Changing an antibody Fv at its interface with an AraC-type domain

The starting design is an antibody Fv set against an AraC-type arabinose-binding/dimerisation domain-containing protein from an Alphaproteobacteria bacterium. All structures and outcomes here are model predictions, untested by experiment.

Target: MERAAFEARVREQGFDEIVERAMPANEVNAMHAHDFDAQILIVAGQMTMRREFGEHVFHTGEICEITAGTLHEERAGPLGATYVAGRRRRIMAAQ

Starting design: VH: EVKLLESGGGLVKPGGSLKLSCTASGISVSGVSMSWVRQIPEKRLEWVASISDDGDTDYPDSVAGRFTISRDNVRNILYLQMSSLRSEDTALYYCARGIHLLYWGQGTLVTVSS VL: DIVMTQAAFSNPVTLGTSASISCRSTKSVVDSDGTTHLYWYLQKPGQSPQLLIYQLSKLLSGVPNRFSSSGSGTDFTLRISRVEAEDVGVYYCAQLFEKPYTFGGGTKLEIK

Modelled complex:
């Protein structure tokens, strides 16, 4: 998917925080979770996402979806990975 | 290998101050929630501080206004600045990573005694 | 504050048999999206707590599948089938739903 189309789509779905990240070759973001939902477009390189059910390699142009609270580990490919993420934070008022 | 290592514990008098460090290796302290949890040896665990991925901090009433959590993303270190220490603050202090408290350090002992 | 309550000791079990550990909360820990923010940690003798189960029933990768957890919004059970000697320690439930986050008092697993 083209980057501008991705950003427009995720903003329509309420993912109003857009961030770009670049991971050096073979960098690992150890198992973690966030309190926001994310949709992640790979814009360069590839990224391996490991979750409860196994791992999946995402190439340039592919989209990974992660829900709030889902444990995941990210590993950049041998040429690194650059991605754009749309983030949607849960409303935390009055629990 | 993921590792969190706490340091800076020790013996301090009531009313004193202490700054704990948690040095991370194999993982980053930035872009993720980090927490401090304390334990009286072989007793209840008590959450005492969190800093969110975007820097918001939270504390229980028992330490609010006395403890400050912070991090240095360049050095990859989480801190807990403790002041106005009381005897009830005596505990083993752990740092923990993530909103699920997935990774824990070994703890550093703080003893507050006259 | 949400109080988490556990009995201090489990009923002693024979190696290879099943154990259950109960936990109760004073308030529902179910989020608006249906997620139950109930956690189980094991502290083995001389070690830091380690996460076993997150969000009620999700087993952390690397934890044996003989561990499981179920419950309602306030009443929870950790089950261990085929208890092994390495399972000895103190099991803590925790709610990470609403601040202040709170832990149960811990339940010590005893082997006959």
């Amino acid at each position: 998917m083209e980057r501008a189309a991705f950003e427009a789509r995720v903003r329509e779905q309420g993912f109003d925080e857009i961030v770009e990240r670049a991971m050096p070759a073979n960098e690992v973001n150890a198992m973690h979770a966030h309190d926001f939902d994310a949709q992640i477009l790979i814009v360069a390189g590839q990224m391996t996402m490991r979750r409860e059910f196994g791992e999946h390699v995402f190439h340039t142009g592919e989209i990974c979806e992660i829900t709030a609270g889902t444990l995941h580990e990210e590993r950049a490919g041998p040429l690194g990975a650059t991605y754009v993420a749309g983030r949607r934070r849960r409303i935390m008022a009055a629990q | 290998e993921v590792k969190l290592l706490e340091s800076g514990g020790g013996l301090v008098k009531p009313g004193g101050s202490l700054k704990l460090s948690c040095t991370a290796s194999g993982i980053s302290v930035s872009g993720v929630s980090m927490s401090w949890v304390r334990q009286i040896p072989e007793k209840r665990l008590e959450w005492v501080a969190s800093i969110s991925d975007d820097g918001d901090t939270d504390y229980p009433d028992s330490v609010a206004g006395r403890f400050t959590i912070s991090r240095d993303n360049v050095r990859n270190i989480l801190y807990l600045q403790m002041s106005s220490l009381r005897s009830e603050d005596t505990a083993l202090y752990y740092c923990a990573r993530g909103i699920h408290l997935l990774y824990w350090g070994q703890g550093t002992l703080v003893t507050v005694s006259s | 504050d949400i109080v988490m309550t556990q009995a201090a000791f489990s009923n002693p079990v024979t190696l290879g048999t099943s154990a259950s550990i109960s936990c109760r909360s004073t308030k529902s820990v179910v989020d608006s999206d249906g997620t139950t923010h109930l956690y189980w940690y094991l502290q083995k003798p001389g070690q830091s707590p380690q996460l076993l189960i997150y969000q009620l029933s999700k087993l952390l990768s690397g934890v044996p599948n003989r561990f499981s957890s179920s419950g309602s919004g306030t009443d929870f059970t950790l089950r261990i089938s085929r208890v092994e000697a390495e399972d000895v320690g103190v099991y803590y439930c925790a709610q990470l739903f609403e601040k202040p986050y709170t832990f149960g008092g811990g339940t010590k697993l005893e082997i006959k």

Numbering runs sequentially along each chain. Binder residues are marked VH or VL, and unmarked residues are the target's. CDR-H3 lies along the target loop from Met31 to Asp35 and also reaches Gly69 and Leu71. Aspartates in CDR-H2 pair with Arg89, while CDR-L1 meets Arg90 and the target's C-terminal tail. Each variant is made from, and compared with, the best design so far, called the incumbent.

VH Ser33, in CDR-H1, makes no steady contact with the target. Is S33E predicted to be favourable or unfavourable for binding? Unfavourable. The model cannot place the variant reliably. Contacts offer no explanation, though a longer, charged side chain may be hard to accommodate here.

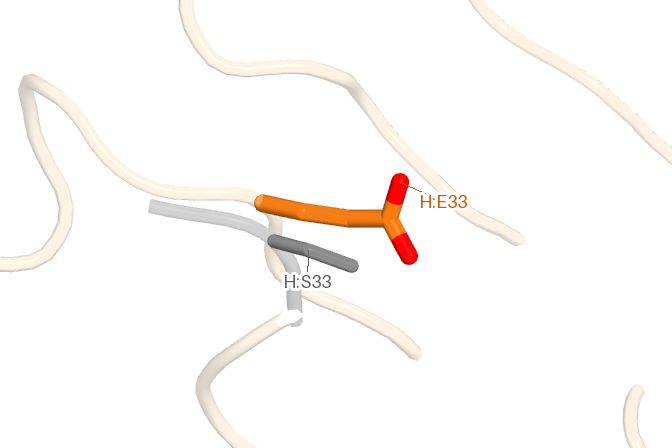
VH S33E has no target residue near enough to draw; close-ups show the old side chain in gray, the new in orange and target residues in blue. Throughout, dashed lines are the polar contacts of just the one model drawn; a bond that most other predictions lack is treated as absent in the text.

VH His100, in CDR-H3, hydrogen-bonds to the Gly69 backbone and rests against Gly69 and Leu71. Does H100F leave predicted binding better or worse? Worse. No dependable binding arrangement emerges. Phenylalanine keeps a ring but lacks histidine's nitrogens, so the missing hydrogen bond is a likely cause.

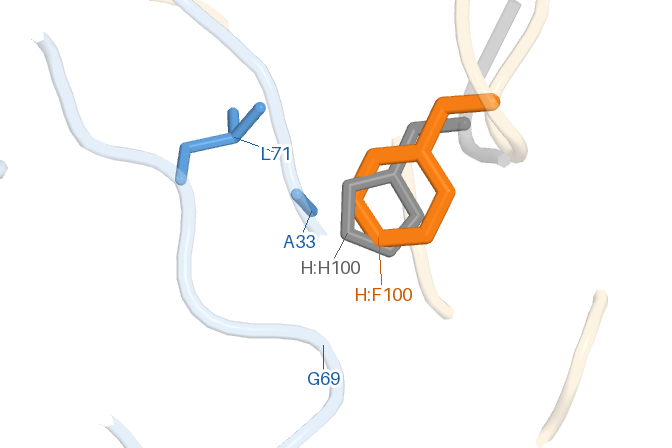
VH H100F is shown with target Ala33, Gly69 and Leu71.

VH Asp54, in CDR-H2, forms a salt bridge with Arg89. Does the D54L variant lose predicted affinity? No, it gains affinity and becomes the incumbent. The leucine lies against Arg89, whose long side chain offers a nonpolar surface as well as a charge. Removing an acid may also help near the target's Glu17 and Asp35. The gain comes even though VH Asp53 moves close to Glu17 and VH Arg97 loses a hydrogen bond to the Met31 backbone.

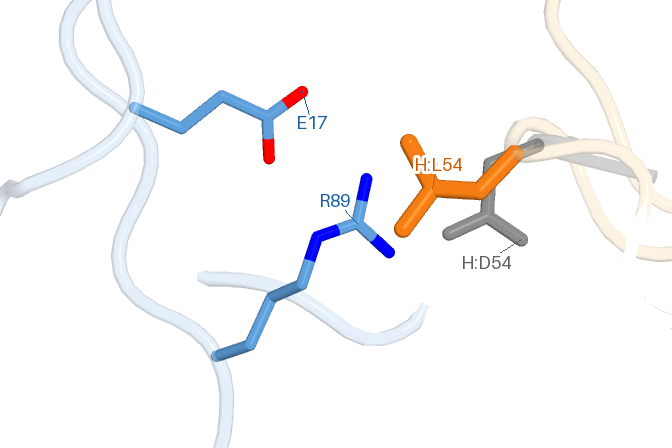
VH D54L is shown with target Glu17 and Arg89.

In CDR-H3, VH Leu102 presses against Met31, and VH Tyr103 grazes Ala30 and Met31. Are L102R and Y103G together expected to be favourable or unfavourable? Strongly unfavourable, and the placement becomes uncertain. A charge in one place and no side chain in the other probably spoil the nonpolar surroundings of Met31, but their shares cannot be separated.

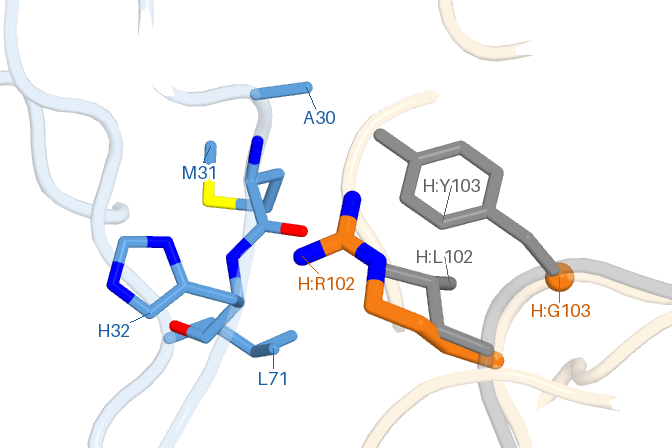
VH L102R and Y103G are overlaid on the incumbent's pose, with target Ala30, Met31, His32 and Leu71.

VH Ile99, in CDR-H3, lies across Ala33, His34 and Asp35, while the framework residue VL Tyr54 contacts Leu71. Do VH I99V and VL Y54L make modelled binding better or worse? Far worse. The model finds no convincing fit. Both replacements are smaller and may leave gaps, although either could be responsible.

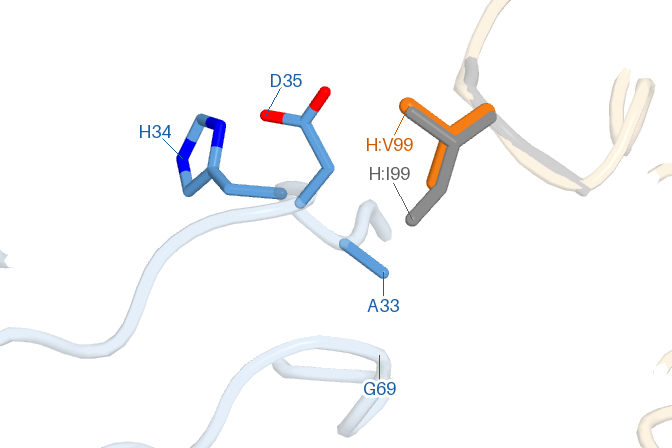
VH I99V is overlaid on the incumbent's pose, with target Ala33, His34, Asp35 and Gly69.

VH Arg97, at the base of CDR-H3, only brushes Ala30, Met31 and His32, while VH Leu102 sits against Met31. Does combining R97L with L102M cost predicted affinity? Yes, a great deal, and the complex is poorly defined. Flexible methionine may fill the space less well than leucine, but this pair does not isolate either change.

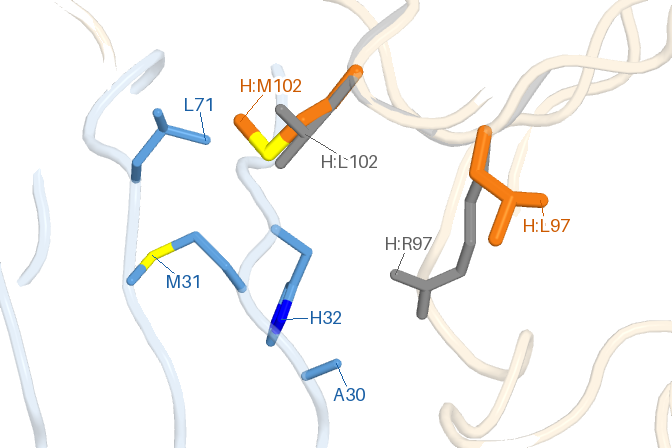
VH R97L and L102M are overlaid on the incumbent's pose, with target Ala30, Met31, His32 and Leu71.

VL Asp31, in CDR-L1, has only slight contact with Arg90 in the incumbent. Is D31N favourable or unfavourable in the prediction? Favourable, and it is carried forward alongside VH D54L. The asparagine hydrogen-bonds to the backbone of Ile91 and Ala93 and nestles against Met92. VL Ser32 gains a backbone-to-backbone hydrogen bond with Ala93, and VL His37 and VL Phe97 close around Met92. Meanwhile VH Asp53 draws away from Glu17 and Arg87. An amide can donate hydrogen bonds as well as accept them, which a carboxylate cannot, and this plausibly secures the tail.

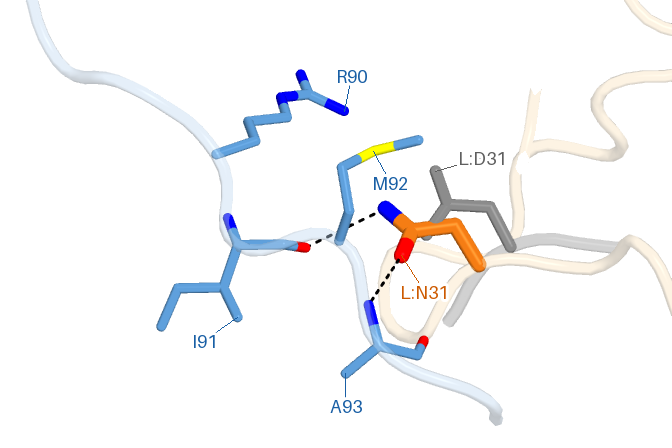
VL D31N is shown with target Arg90, Ile91, Met92 and Ala93.

VH His100 still bonds to the Gly69 backbone and contacts Leu71. In this incumbent, does H100F leave computed binding better or worse? Far worse. The phenylalanine settles against Ala33, Gly69 and Leu71, but without the hydrogen bond. Gains elsewhere, including VH Asp53 with Arg87 and VH Arg97 with Asn29, do not compensate. Nonpolar contact alone seems insufficient here.

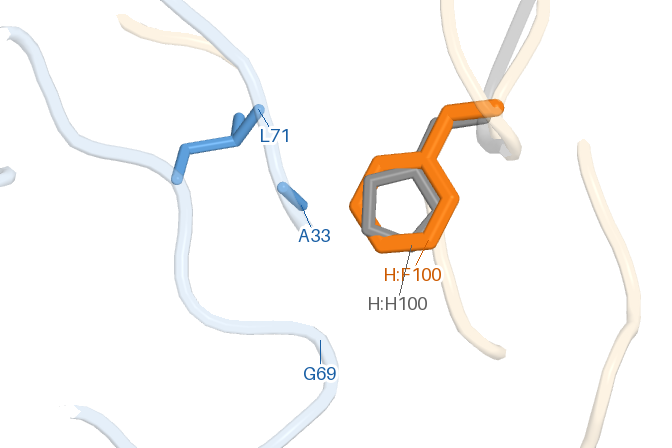
VH H100F appears beside target Ala33, Gly69 and Leu71.

VH Gly31, in CDR-H1, just reaches His34, and VH Gly98, in CDR-H3, has no lasting target contact. Does the variant with G31Y and G98D lose predicted affinity? Yes, heavily. The tyrosine leans on Arg21, and the aspartate meets His32 and hydrogen-bonds to the Ala33 backbone. However, VL Asn31 and VL His37 lose Met92, and VL Ser32 loses its bond to Ala93. The added bulk may shift the Fv at the expense of its hold on the tail.

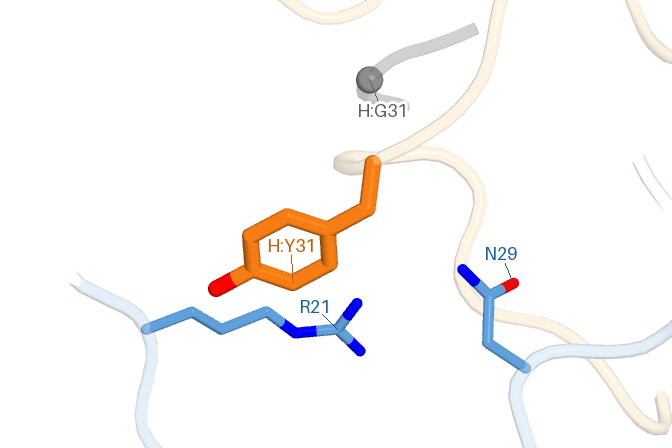
VH G31Y is shown with target Arg21 and Asn29.

VH Gly98 has no side chain with which to reach the target. Is G98D alone predicted to be favourable or unfavourable? Unfavourable, though less severely than the pair. The aspartate again contacts His32 and bonds to the Ala33 backbone, and other VH contacts appear too, so contacts do not explain the loss. Burying a charge or restricting the loop's backbone could be the cost.

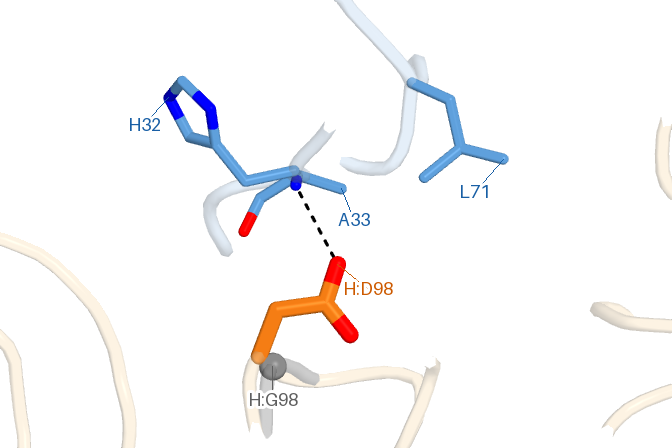
VH G98D is shown with target His32, Ala33 and Leu71.

VL Gln55, in CDR-L2, skims Gly69. Does Q55Y make expected binding better or worse? Far worse. The model no longer settles on a position for the Fv. A rigid ring may crowd the target loop that VH His100 also contacts.

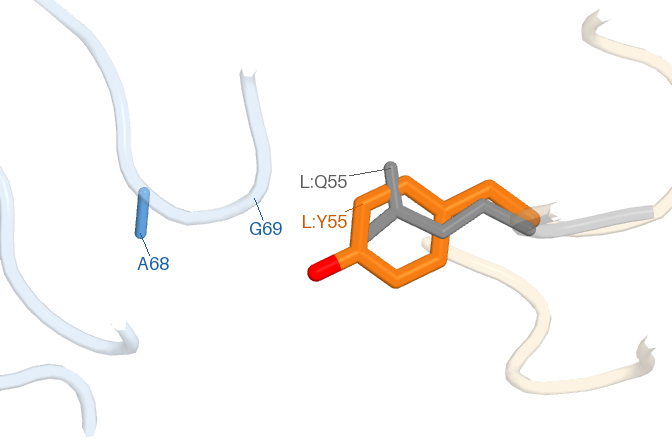
VL Q55Y is overlaid on the incumbent's pose, with target Ala68 and Gly69.

VH Leu54 rests on Arg89, and VL Phe97, in CDR-L3, covers Met92 and Ala93. Do VH L54I and VL F97I together lower predicted affinity? Yes, sharply, leaving no trustworthy arrangement. Isoleucine branches closer to the backbone than leucine and lacks phenylalanine's broad face, so either site could lose its fit.

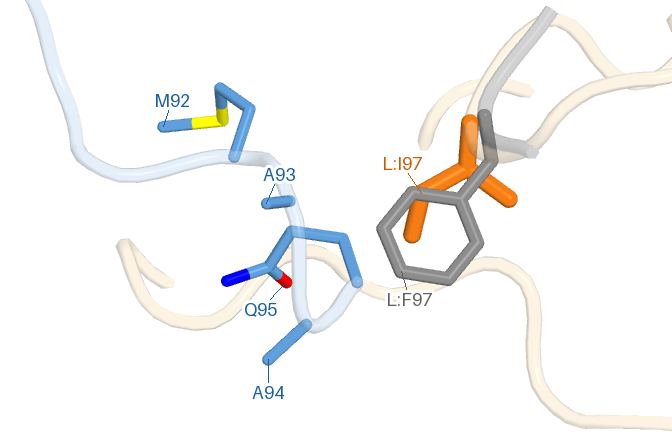
VL F97I is shown with target Met92, Ala93, Ala94 and Gln95.

VH His100 combines its bond to Gly69 with contact against Leu71. Is H100L modelled as favourable or unfavourable? Strongly unfavourable, with the docking left in doubt. Like phenylalanine, leucine cannot supply the side-chain hydrogen bond, which supports the idea that this position needs polarity.

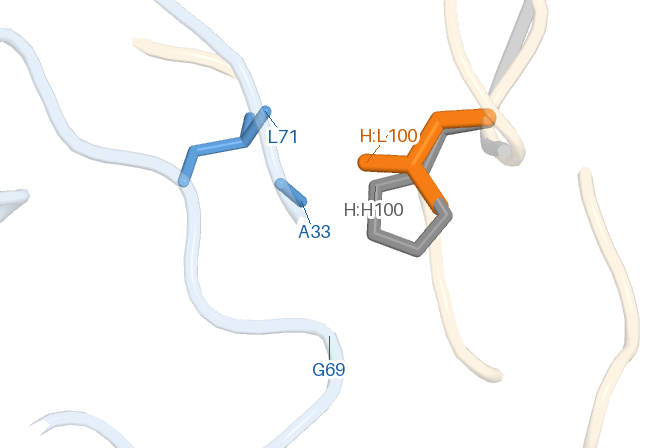
VH H100L is overlaid on the incumbent's pose, with target Ala33, Gly69 and Leu71.

VH Leu102 lies against Met31. Does L102I by itself leave predicted binding better or worse? Far worse, and the Fv cannot be placed with confidence. The two residues have the same size and similar hydrophobicity, so shape probably matters, either for meeting Met31 or for supporting CDR-H3.

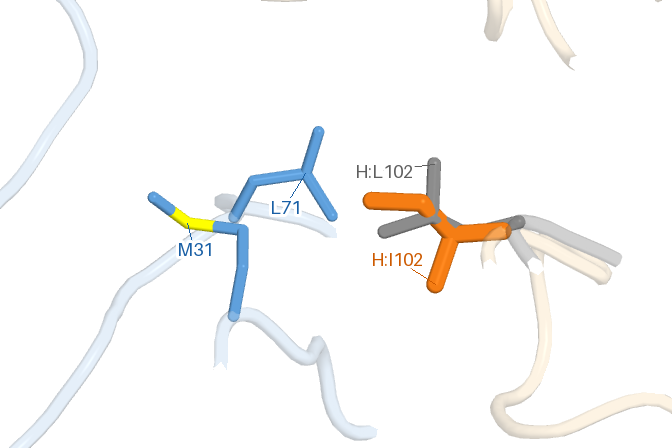
VH L102I is shown with target Met31 and Leu71.

VH Leu54 contacts Arg89, while VL Asn31 holds the tail from Ile91 to Ala93. Does the variant with VH L54E and VL N31D lose computed affinity? Yes, by a wide margin. The glutamate forms a salt bridge with Arg89 but sits near the like-charged Glu17. The aspartate keeps no stable contact, and VL Ser32 and VL His37 also let go of the tail. Their shares are unknown, but the result agrees with the earlier gains from removing each acid.

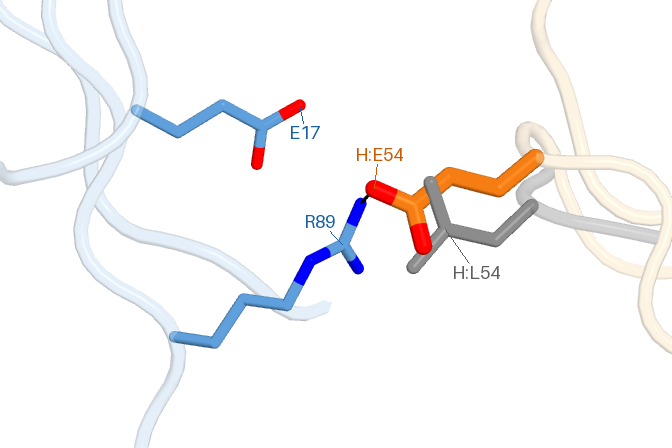
VH L54E is shown with target Glu17 and Arg89.

VL Asp33, in CDR-L1, lies against Arg90 and forms a salt bridge with it. Is D33S expected to be favourable or unfavourable? Strongly unfavourable. Serine manages a hydrogen bond to Arg90, but VL Asn31 and VL Ser32 lose their bonds to Ala93, and VL His37 parts from Met92. The charge pair probably helps align the tail along CDR-L1.

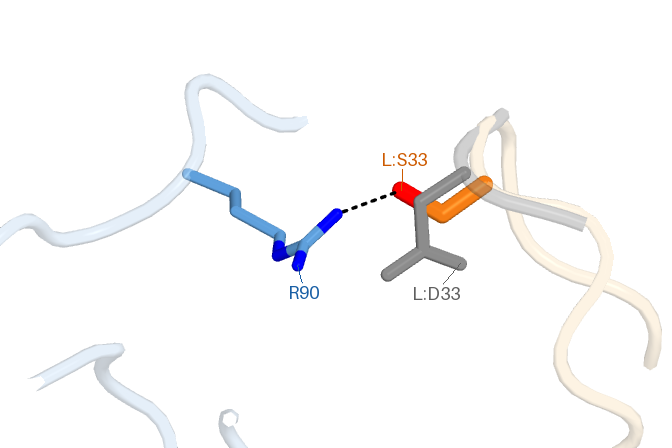
VL D33S is shown with target Arg90.

VH Gly31 lightly touches His34, and VH Arg97 skirts Ala30, Met31 and His32. Do G31Y and R97V make predicted binding better or worse? Better, and both join the incumbent. The tyrosine spreads over Arg21 and Asn29, while the valine has no steady target contact. VH Gly26 gains a backbone-to-backbone hydrogen bond with Ala30, VH Ile27 moves from Ala30 to His32, and VH Val32 also meets His32. Removing the long arginine may let CDR-H1 settle closer. Neither change earns the credit alone, especially as G31Y also appeared in a variant that fared much worse.

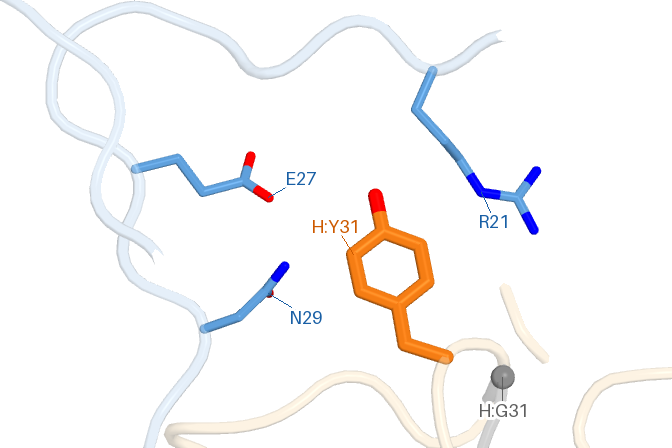
VH G31Y is shown with target Arg21, Glu27 and Asn29.

VH Ser52, in CDR-H2, makes no persistent target contact. Does the S52D variant lose predicted affinity? No, affinity is about the same, and the incumbent stays. The aspartate also finds no partner. VH Asp53 is no longer close to Asp35, but this brings no clear benefit.

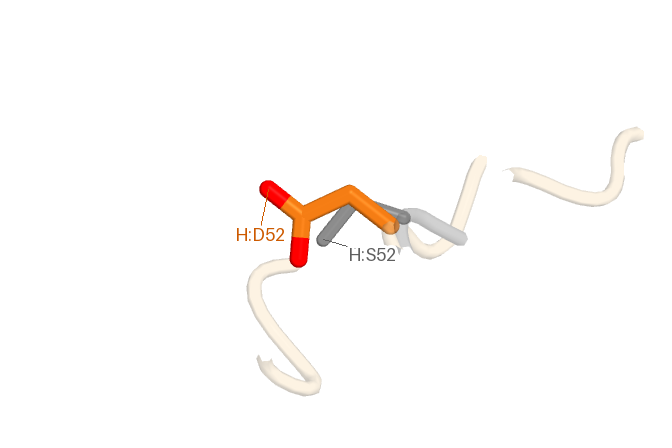
VH S52D is shown, with no target residue near enough to draw.

The best design overall carries VH G31Y, D54L and R97V together with VL D31N. It is predicted to bind far better than the start, with moderate confidence in the modelled interface.

Final design: VH: EVKLLESGGGLVKPGGSLKLSCTASGISVSYVSMSWVRQIPEKRLEWVASISDLGDTDYPDSVAGRFTISRDNVRNILYLQMSSLRSEDTALYYCAVGIHLLYWGQGTLVTVSS VL: DIVMTQAAFSNPVTLGTSASISCRSTKSVVNSDGTTHLYWYLQKPGQSPQLLIYQLSKLLSGVPNRFSSSGSGTDFTLRISRVEAEDVGVYYCAQLFEKPYTFGGGTKLEIK

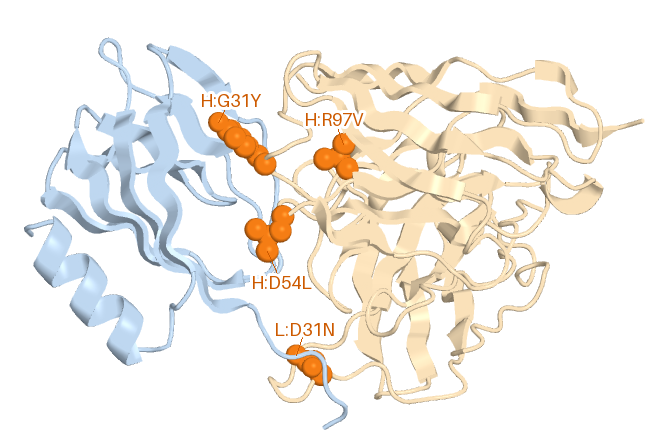
The final complex has the target in pale blue, the binder in pale orange and the side chains that differ from the start as orange spheres.

The predictions favour a binder that holds both the Ala30 to Asp35 loop and the C-terminal tail. At the loop and nearby, they favour leucine at VH 102, glycine at VH 98 and a hydrogen-bonding histidine at VH 100 for Gly69. VH Ile99, VH Tyr103 and VL Tyr54 look worth keeping, though they were changed only in pairs. Tyrosine at VH 31, reaching Arg21 and Asn29, is favoured in combination with valine at VH 97.

At the tail, the predictions favour a neutral amide at VL 31 for the backbone and an acid at VL 33 for Arg90, with VL His37 and VL Phe97 around Met92. Arg89 appears to suit leucine at VH 54, while VH Asp53 supplies the salt bridges to it and Arg87. The predictions argue against acids at VH 33, VH 54, VH 98 and VL 31, a bulky ring at VL 55, and purely nonpolar replacements for VH His100.